User: The target is Testis-expressed sequence 11 from Pelobates cultripes: MMSDACLLSYKLSLFCTCDRLILVAQKSCLLMAAAVDMDRAREATDHSEQVELLTKSLNHIQLCQEIWRVLQSTGDFSQDPTEVLLLLYEFEIRAKLNDPRLETVVEAVWELPMLNLKTLETIAHLSMEAPAYYPTICKRALQGALSLHKKQDPMDITRFR

The starting design is a 63-residue minibinder: GPDEFAKILAEVYKDNPDSDPEEIFREAFKKFLINNGYSEEEAEEFADKYSKEFKKEMKYLLA

Predicted complex (target, then binder):
């Protein structure tokens, strides 16, 4: 076991000098800040305040996407859920704002290499709950979920999570 | 920009060099929220809410 002084020195060296650790910290901060903005938007009773908070959240998501692109260039992040999370946050925000750029987000979701049932169910639910109501997106997500279920062997349903 | 949090993180580390990395992150996150329009009370509340995420991220990177 390293001494306490050695362990502390090691942690500080990694934290302060490793560009990758700083980038992960920035990504985590921005994603959590976007979640905070969303929590406050859900509590807002004034429409103007809700739009302001959703816009603030979207700005944090966009900055997080910039950091994420840089992070991806530093290593293999194929198992990291960050890309899916960023797309789902952006989808929710743009759906609530009735933003026409929502369709661009939908296309990005469909191009995900590991699109799963939970992601499609989330898109379907958010599409139905949005103030503008997006039945075409909901139908597409449900049809995608059905197609994905058939590929995963319907007889193996007990392994679906 | 995106450099704002990195700057805050460096300042918190400079002021608290003996603190665990997760506590440095927590303090930096609170300051980031305050700079972005939240009260100290709100920032503390949200830092408590996301305390598991600070540990999860640091465990992933350092374990």

Where do they meet?

Reply: The binder's three helices cover a mostly helical site. Target Ala25, Cys29, Met32 and Val36 form a nonpolar strip, bordered by charged Lys27, Asp37, Asp39 and Arg40. All structures here are predicted, and the binding outcomes are computed from them rather than measured.

User: Each round mutates the best binder so far, the incumbent. Evaluate Phe5→Ala, Tyr13→Arg, Gly37→Asn and Glu53→Asp against the start.

Reply: Phe5 rests on target Ala25 and Cys29, and Tyr13 on target Leu12; the others make only glancing contact. The variant probably underperforms badly, and has no reliable pose. Removing two aromatic contacts may be the cause.

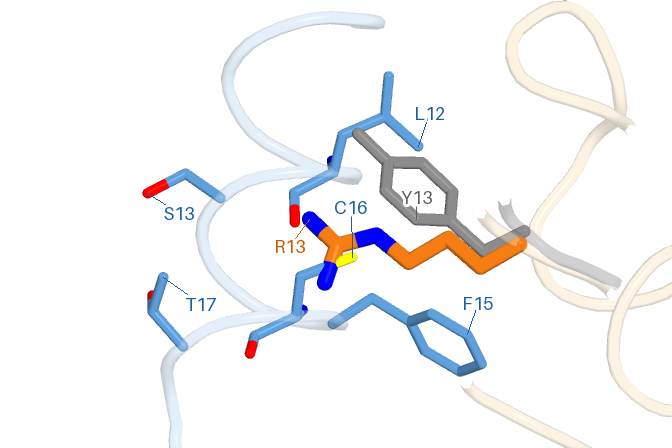
Tyr13→Arg overlaid on the earlier pose near target Leu12 and Phe15, with the old side chain gray, the new orange and target residues blue. Only one of the repeated predictions is pictured each time, with dashes for its possible hydrogen bonds; the discussion ignores those that don't recur across predictions.

User: Would Asp20→Glu, Pro21→Ala, Phe46→Ala and Leu61→Met be worth keeping?

Reply: Asp20 has no steady partner. Pro21 meets target Lys11, Phe46 target Val36, Asp39 and Arg40, and Leu61 target Leu21 and Val24. Predicted binding barely changes, so the incumbent stays. Ala46 still reaches target Val36 and Met61 target Val24, which may preserve enough packing.

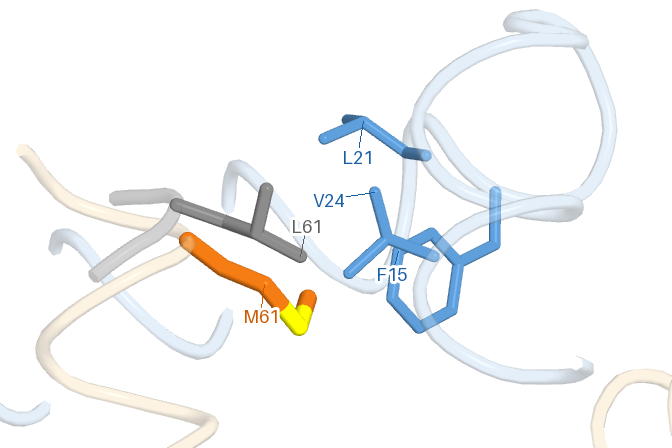
Leu61→Met beside target Phe15, Leu21 and Val24.

User: Do Asn36→Glu and Leu61→Ser leave the target bound more firmly?

Reply: Asn36 makes a backbone hydrogen bond with target Lys56, while Leu61 covers target Leu21 and Val24. The prediction is yes, more firmly, so both mutations carry forward. Glu36 keeps that bond, leans on target Lys56 and adds a hydrogen bond to target His60. Ser61 retains only target Val24. Elsewhere, Tyr50 gains a hydrogen bond to target Asp39 as packing rearranges. An acid plausibly suits the lysine and histidine, though neither mutation is tested alone.

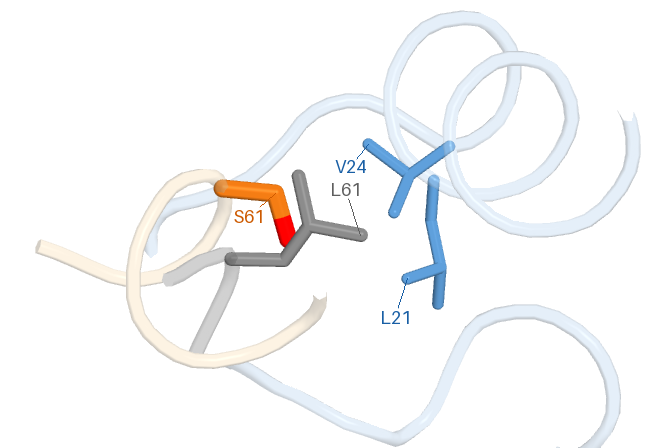
Leu61→Ser near target Leu21 and Val24, with the old binder overlaid on the new pose.

User: How do Pro2→Lys, Phe29→Met, Phe32→Tyr and Glu53→Arg compare with this new incumbent?

Reply: Pro2 contacts target Gln26, Leu30 and Ile67. Phe29 spans the nonpolar strip, where Phe32 meets target Cys29 and Glu53 target Met32. The set probably falls far short. No dependable pose emerges; losing the shapes of Pro2 and Phe29 could spoil the fit.

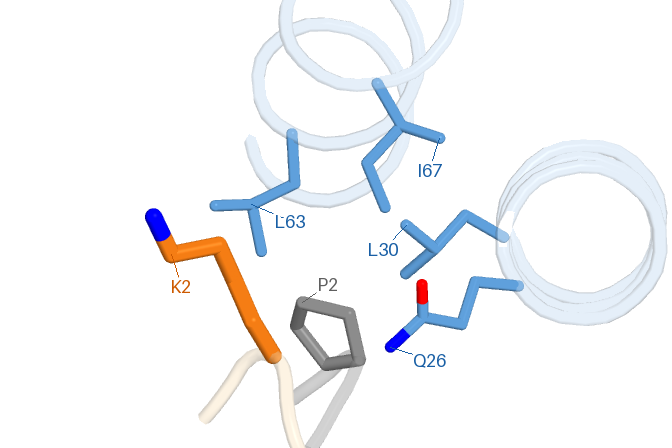
Pro2→Lys overlaid on the earlier pose near target Gln26, Leu30 and Ile67.

User: Would Phe5→Tyr, Asp20→Glu, Glu53→Ser and Tyr60→Lys be worth adopting?

Reply: Phe5 touches target Ala25 and Cys29, Glu53 target Met32, and Tyr60 target Gln79 through Pro81; Asp20 is free. No, predicted binding declines sharply. The pose shifts: Tyr5 keeps its partners, Ser53 and Lys60 disengage, and Phe25 leaves target Ala25 and Ser28. The added hydroxyl at position 5 may sit poorly on this nonpolar patch.

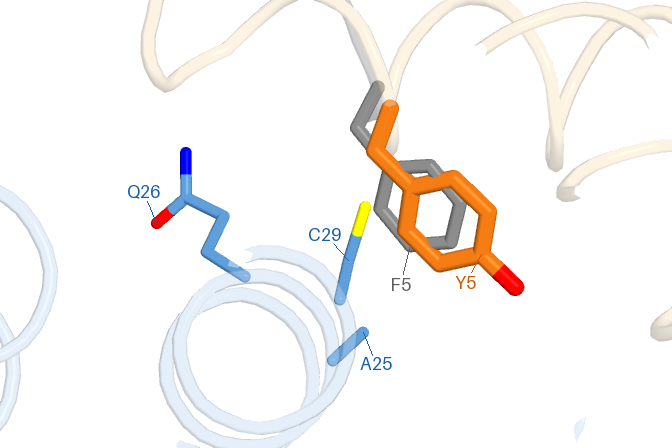
Phe5→Tyr beside target Ala25, Gln26 and Cys29.

User: Is the hold firmer with Phe5→His, Ala10→Glu, Phe29→Glu and Phe54→Glu?

Reply: All three phenylalanines lie on the target's nonpolar strip, while Ala10 has no steady contact. The predicted hold is far weaker, with no credible pose. Burying carboxylates there would strip them of water without offering a countercharge, a likely penalty.

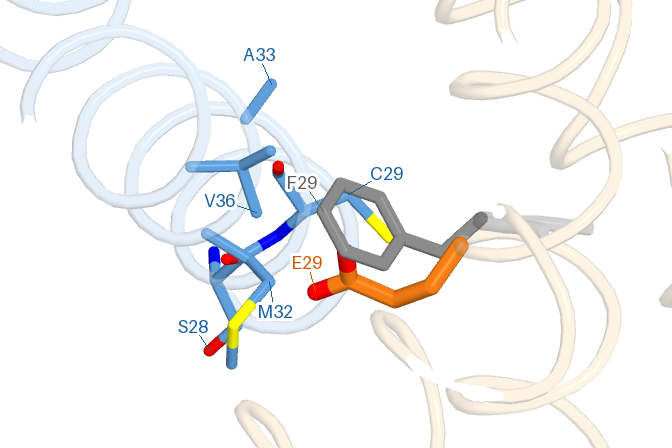
Phe29→Glu beside target Cys29, Met32, Ala33 and Val36.

User: Evaluate Phe5→Ile, Pro21→Leu, Glu36→Lys and Leu62→Ile.

Reply: Phe5 covers target Ala25 and Cys29, and Glu36 engages target Lys56 and His60. Pro21 is now free, and Leu62 grazes target Cys16. This probably does much worse, and its placement is uncertain. Isoleucine may not replace the flat ring, and Lys36 may repel target Lys56.

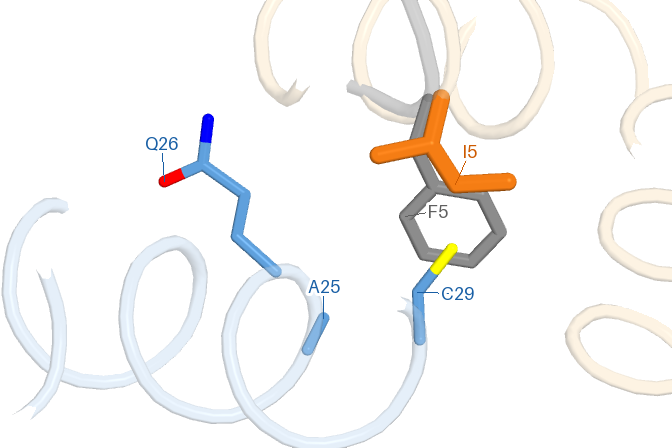
Phe5→Ile overlaid on the earlier pose near target Ala25, Gln26 and Cys29.

User: Should Pro2→Leu, Pro21→Gly, Phe46→Tyr and Met58→Phe be kept?

Reply: Pro2 has a backbone hydrogen bond with target Gln26, and Phe46 covers target Val36, Asp39 and Arg40. Met58 brushes target Val24; Pro21 lacks a partner. No, computed binding drops steeply, leaving no trustworthy pose. Proline restrains the backbone, so replacing two near helix starts might loosen the binder.

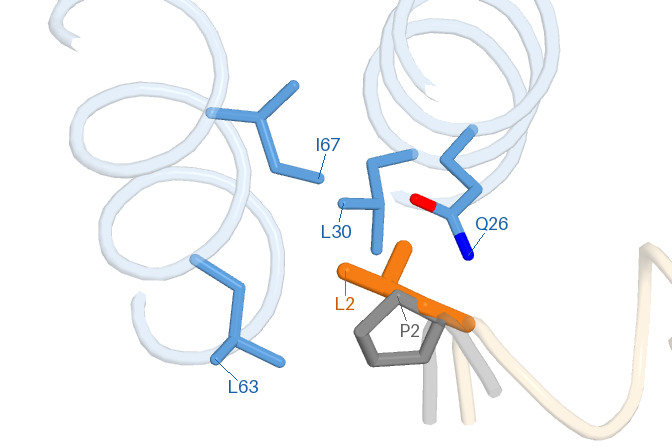
Pro2→Leu beside target Gln26, Leu30, Leu63 and Ile67.

User: I'm curious whether Ala10→Thr and Glu36→Lys tighten binding.

Reply: Ala10 makes no lasting contact, whereas Glu36 bonds to target Lys56 and His60. Binding is expected to be much looser, and no pose is convincing. Repulsion from target Lys56 is plausible, although threonine could also weaken the first helix.

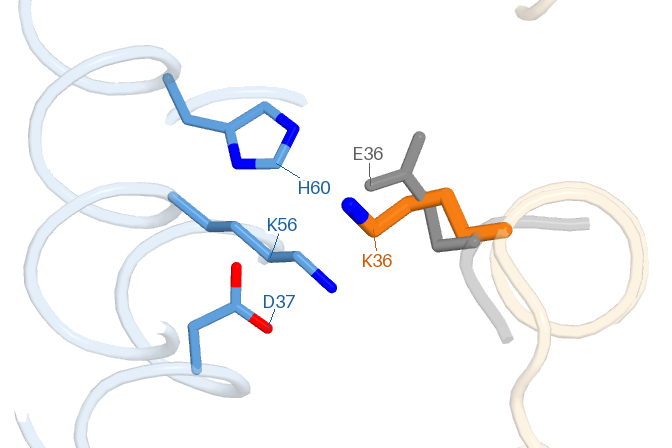
Glu36→Lys beside target Asp37, Lys56 and His60.

User: How do Tyr13→Thr, Tyr38→Trp, Tyr60→Asn and Leu62→Tyr fare?

Reply: Tyr38 lies against target Val36 and Arg40 and hydrogen-bonds to target Asp37. Tyr13 meets target Leu8, Tyr60 target Gln79 through Pro81, and Leu62 skims target Cys16. They probably trail the incumbent by far, with placement unresolved. Tryptophan's bulk and missing hydroxyl could disrupt the fit at position 38.

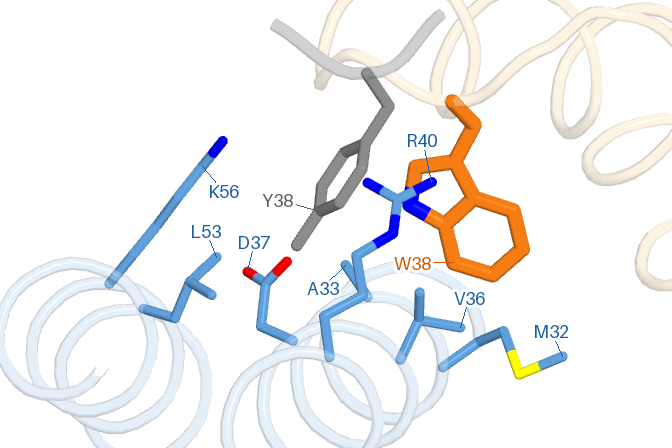
Tyr38→Trp beside target Val36, Asp37 and Arg40.

User: Are Ser19→Ala and Glu42→Leu worth keeping?

Reply: Ser19 has no regular partner, and Glu42 forms a salt bridge with target Arg40. No, predicted binding declines. Leu42 only grazes that arginine, Ala19 brushes target Lys11, and Phe25 loses target Ala25. The missing charge pair is the likeliest reason.

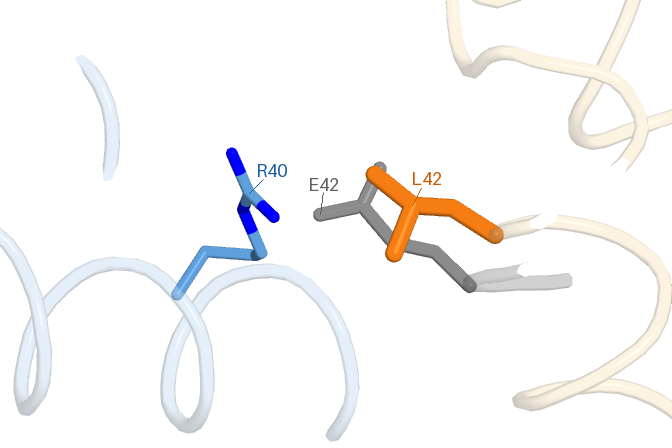
Glu42→Leu beside target Arg40.

User: Do Leu9→Lys, Ala10→Val, Asp18→Asn and Phe25→Arg give a firmer grip?

Reply: Phe25 sits on target Ala25, Ser28, Cys29 and Met32. Leu9 just reaches target Ala25, and the others touch nothing steadily. The modelled grip is far weaker, without a clear pose. Positive charges probably fit badly in this largely nonpolar center.

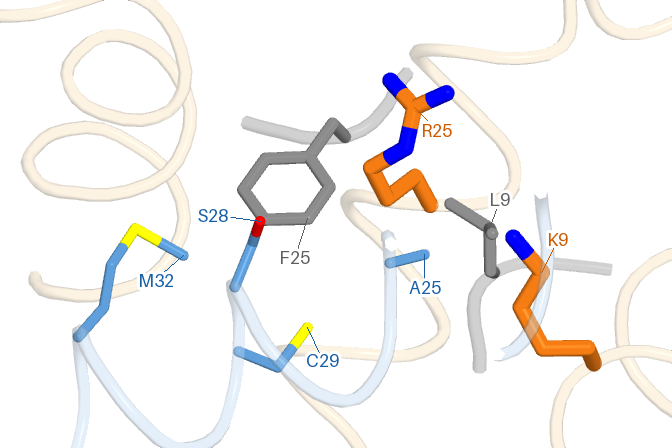
Phe25→Arg and Leu9→Lys near target Ala25, Ser28, Cys29 and Met32.

User: Assess Phe32→Leu, Glu36→Asp, Phe46→Leu and Leu62→Phe.

Reply: Phe32 meets target Cys29, Glu36 target Lys56 and His60, and Phe46 target Val36, Asp39 and Arg40; Leu62 skims target Cys16. The variant probably underperforms heavily and cannot be placed reliably. Aspartate keeps the charge but may lack the reach, while the leucines offer less surface.

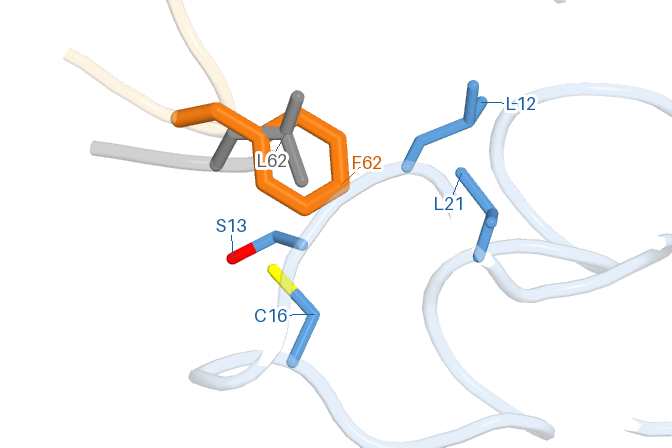
Leu62→Phe overlaid on the earlier pose near target Leu12, Cys16 and Leu21.

User: Would adopting Phe25→Met and Tyr50→Phe pay off?

Reply: Phe25 covers the target's central strip. Tyr50 contacts target Met32, Ala35 and Val36 and hydrogen-bonds to target Asp39. No, predicted binding falls greatly, with no settled pose. Both replacements are hydrophobic, so the ring at 25, the hydroxyl at 50, or both seem to matter.

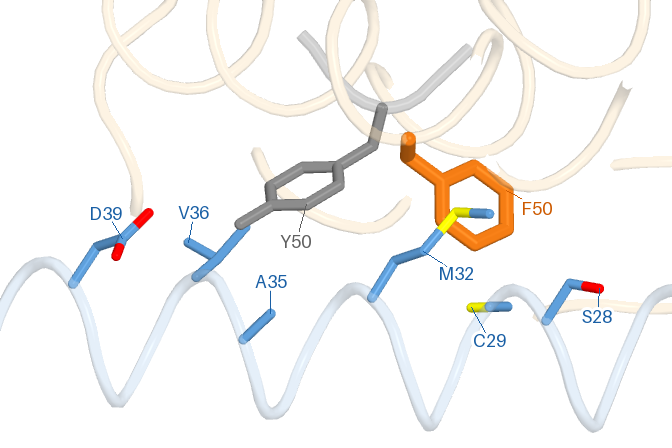
Tyr50→Phe overlaid on the earlier pose near target Met32, Val36 and Asp39.

User: Is the target held more tightly with Phe5→Leu, Ala10→Leu, Tyr13→Ser and Glu36→Pro?

Reply: Phe5 meets target Ala25 and Cys29, Tyr13 target Leu8, and Glu36 target Lys56 and His60; Ala10 is unengaged. The prediction is much less tightly, with the arrangement uncertain. Proline may distort the second helix's end, compounding the loss of two rings.

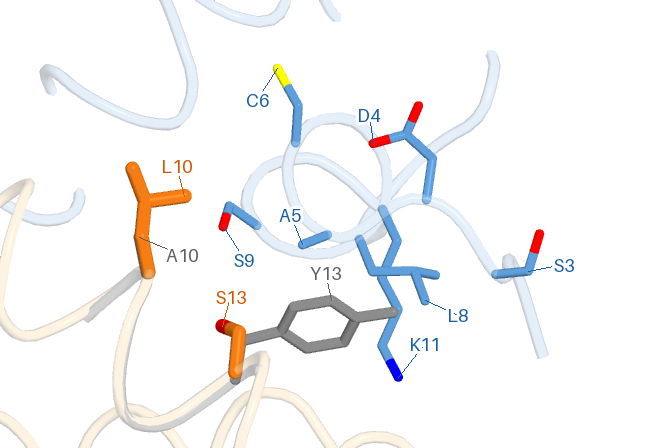
Tyr13→Ser and Ala10→Leu overlaid on the earlier pose near target Ala5, Leu8 and Lys11.

User: Compare Phe54→Val and Glu57→Arg with the incumbent.

Reply: Phe54 rests on target Ala25, and Glu57 pairs with target Lys27. These probably perform far worse, and yield no dependable pose. Arginine would turn a salt bridge into repulsion, and valine may leave a gap.

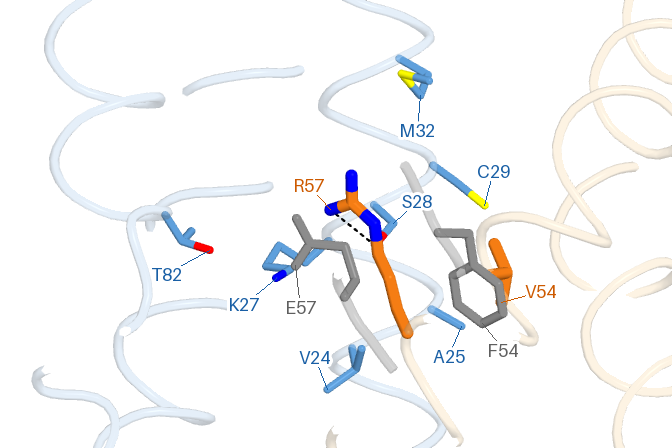
Glu57→Arg and Phe54→Val near target Ala25, Lys27 and Ser28.

User: Do Leu33→Glu and Tyr50→Thr merit keeping?

Reply: Both original residues touch target Val36, and Tyr50 also reaches target Met32, Ala35 and Asp39. No, computed binding deteriorates severely. The pose is unresolved, but a charge and a short side chain would probably cover this hydrophobic patch poorly.

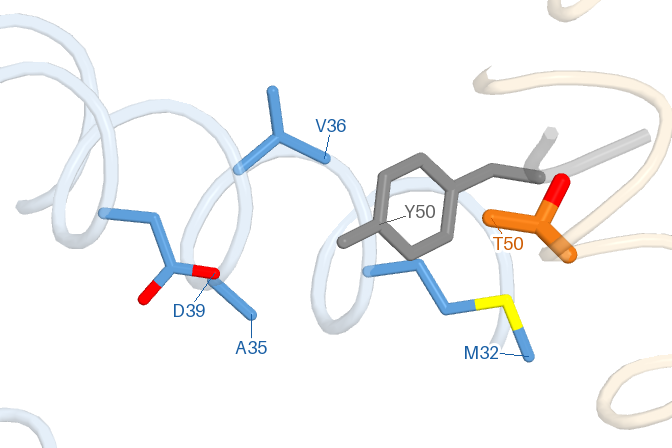
Tyr50→Thr beside target Met32, Ala35, Val36 and Asp39.

User: Do Pro21→Ala, Phe46→Tyr, Met58→Phe and Tyr60→Lys make binding firmer?

Reply: Pro21 is free, Phe46 covers target Val36, Asp39 and Arg40, Met58 brushes target Val24, and Tyr60 meets target Gln79 through Pro81. Yes, predicted binding is firmer, and all four carry forward.

In a shifted pose, Tyr46 keeps its packing and hydrogen-bonds to target Asp39, which loses its bonds to binder Lys49 and Tyr50. Phe58 settles on target Phe15 and Leu21, and binder Leu9 and Phe54 also reach that phenylalanine. Ala21 grazes target Leu12, while Lys60 has no steady contact. The new hydroxyl and larger hydrophobic cluster may both help. Tyr46 and Phe58 also appear in the earlier set with Pro2→Leu and Pro21→Gly, which casts suspicion on those two mutations.

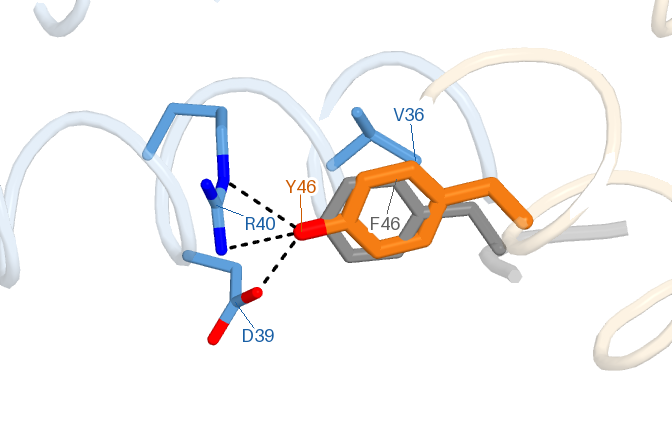
Phe46→Tyr beside target Val36, Asp39 and Arg40.

User: Evaluate Phe25→Met, Glu42→Arg, Phe54→Tyr and Glu57→Trp against that incumbent.

Reply: Phe25 occupies the central strip, and Phe54 touches target Phe15, Ala25 and Ser28. Glu42 and Glu57 pair with target Arg40 and Lys27, respectively. The variant probably underperforms by a wide margin, with no reliable placement. Removing both salt bridges while altering central packing could explain it.

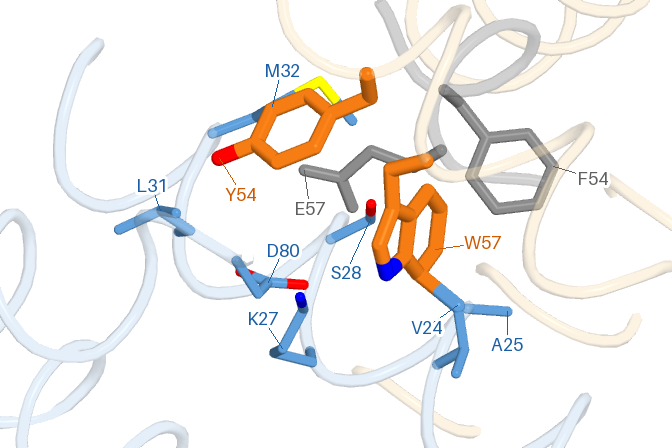
Glu57→Trp and Phe54→Tyr near target Ala25, Lys27 and Ser28.

User: Which design comes out best?

Reply: The predicted best carries Pro21→Ala, Asn36→Glu, Phe46→Tyr, Met58→Phe, Tyr60→Lys and Leu61→Ser, and its interface is confidently modelled: GPDEFAKILAEVYKDNPDSDAEEIFREAFKKFLINEGYSEEEAEEYADKYSKEFKKEFKKSLA

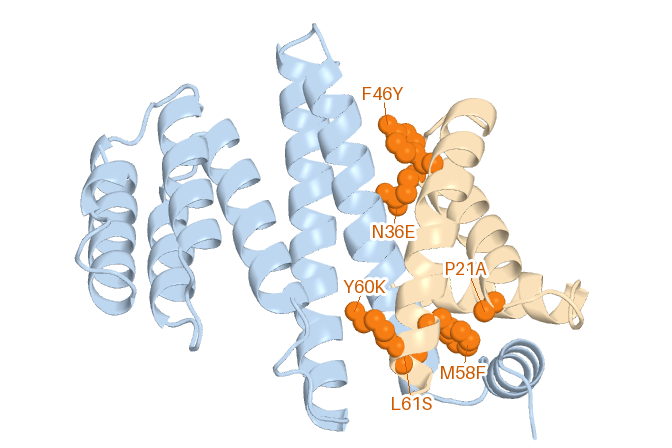
The final complex, with the target pale blue, the binder pale orange and side chains changed from the start as orange spheres.

User: What does this target want from a binder?

Reply: The predictions favor aromatic cover of the nonpolar strip by binder Phe5, Phe25, Phe29, Phe32, Tyr50 and Phe54, with Phe58 extending onto target Phe15 and Leu21, and Pro2 against target Gln26. Around that center, they favor matched polar partners: binder Glu36, Glu42 and Glu57 facing target His60, Arg40 and Lys27, and binder Tyr38 and Tyr46 bonding to target Asp37 and Asp39. Binder positions 21, 60 and 61 appear more tolerant.

They disfavor shrinking the central rings, putting charges in their place, or removing or reversing the bordering acids. Because the mutations come in groups, each single-position preference remains an inference.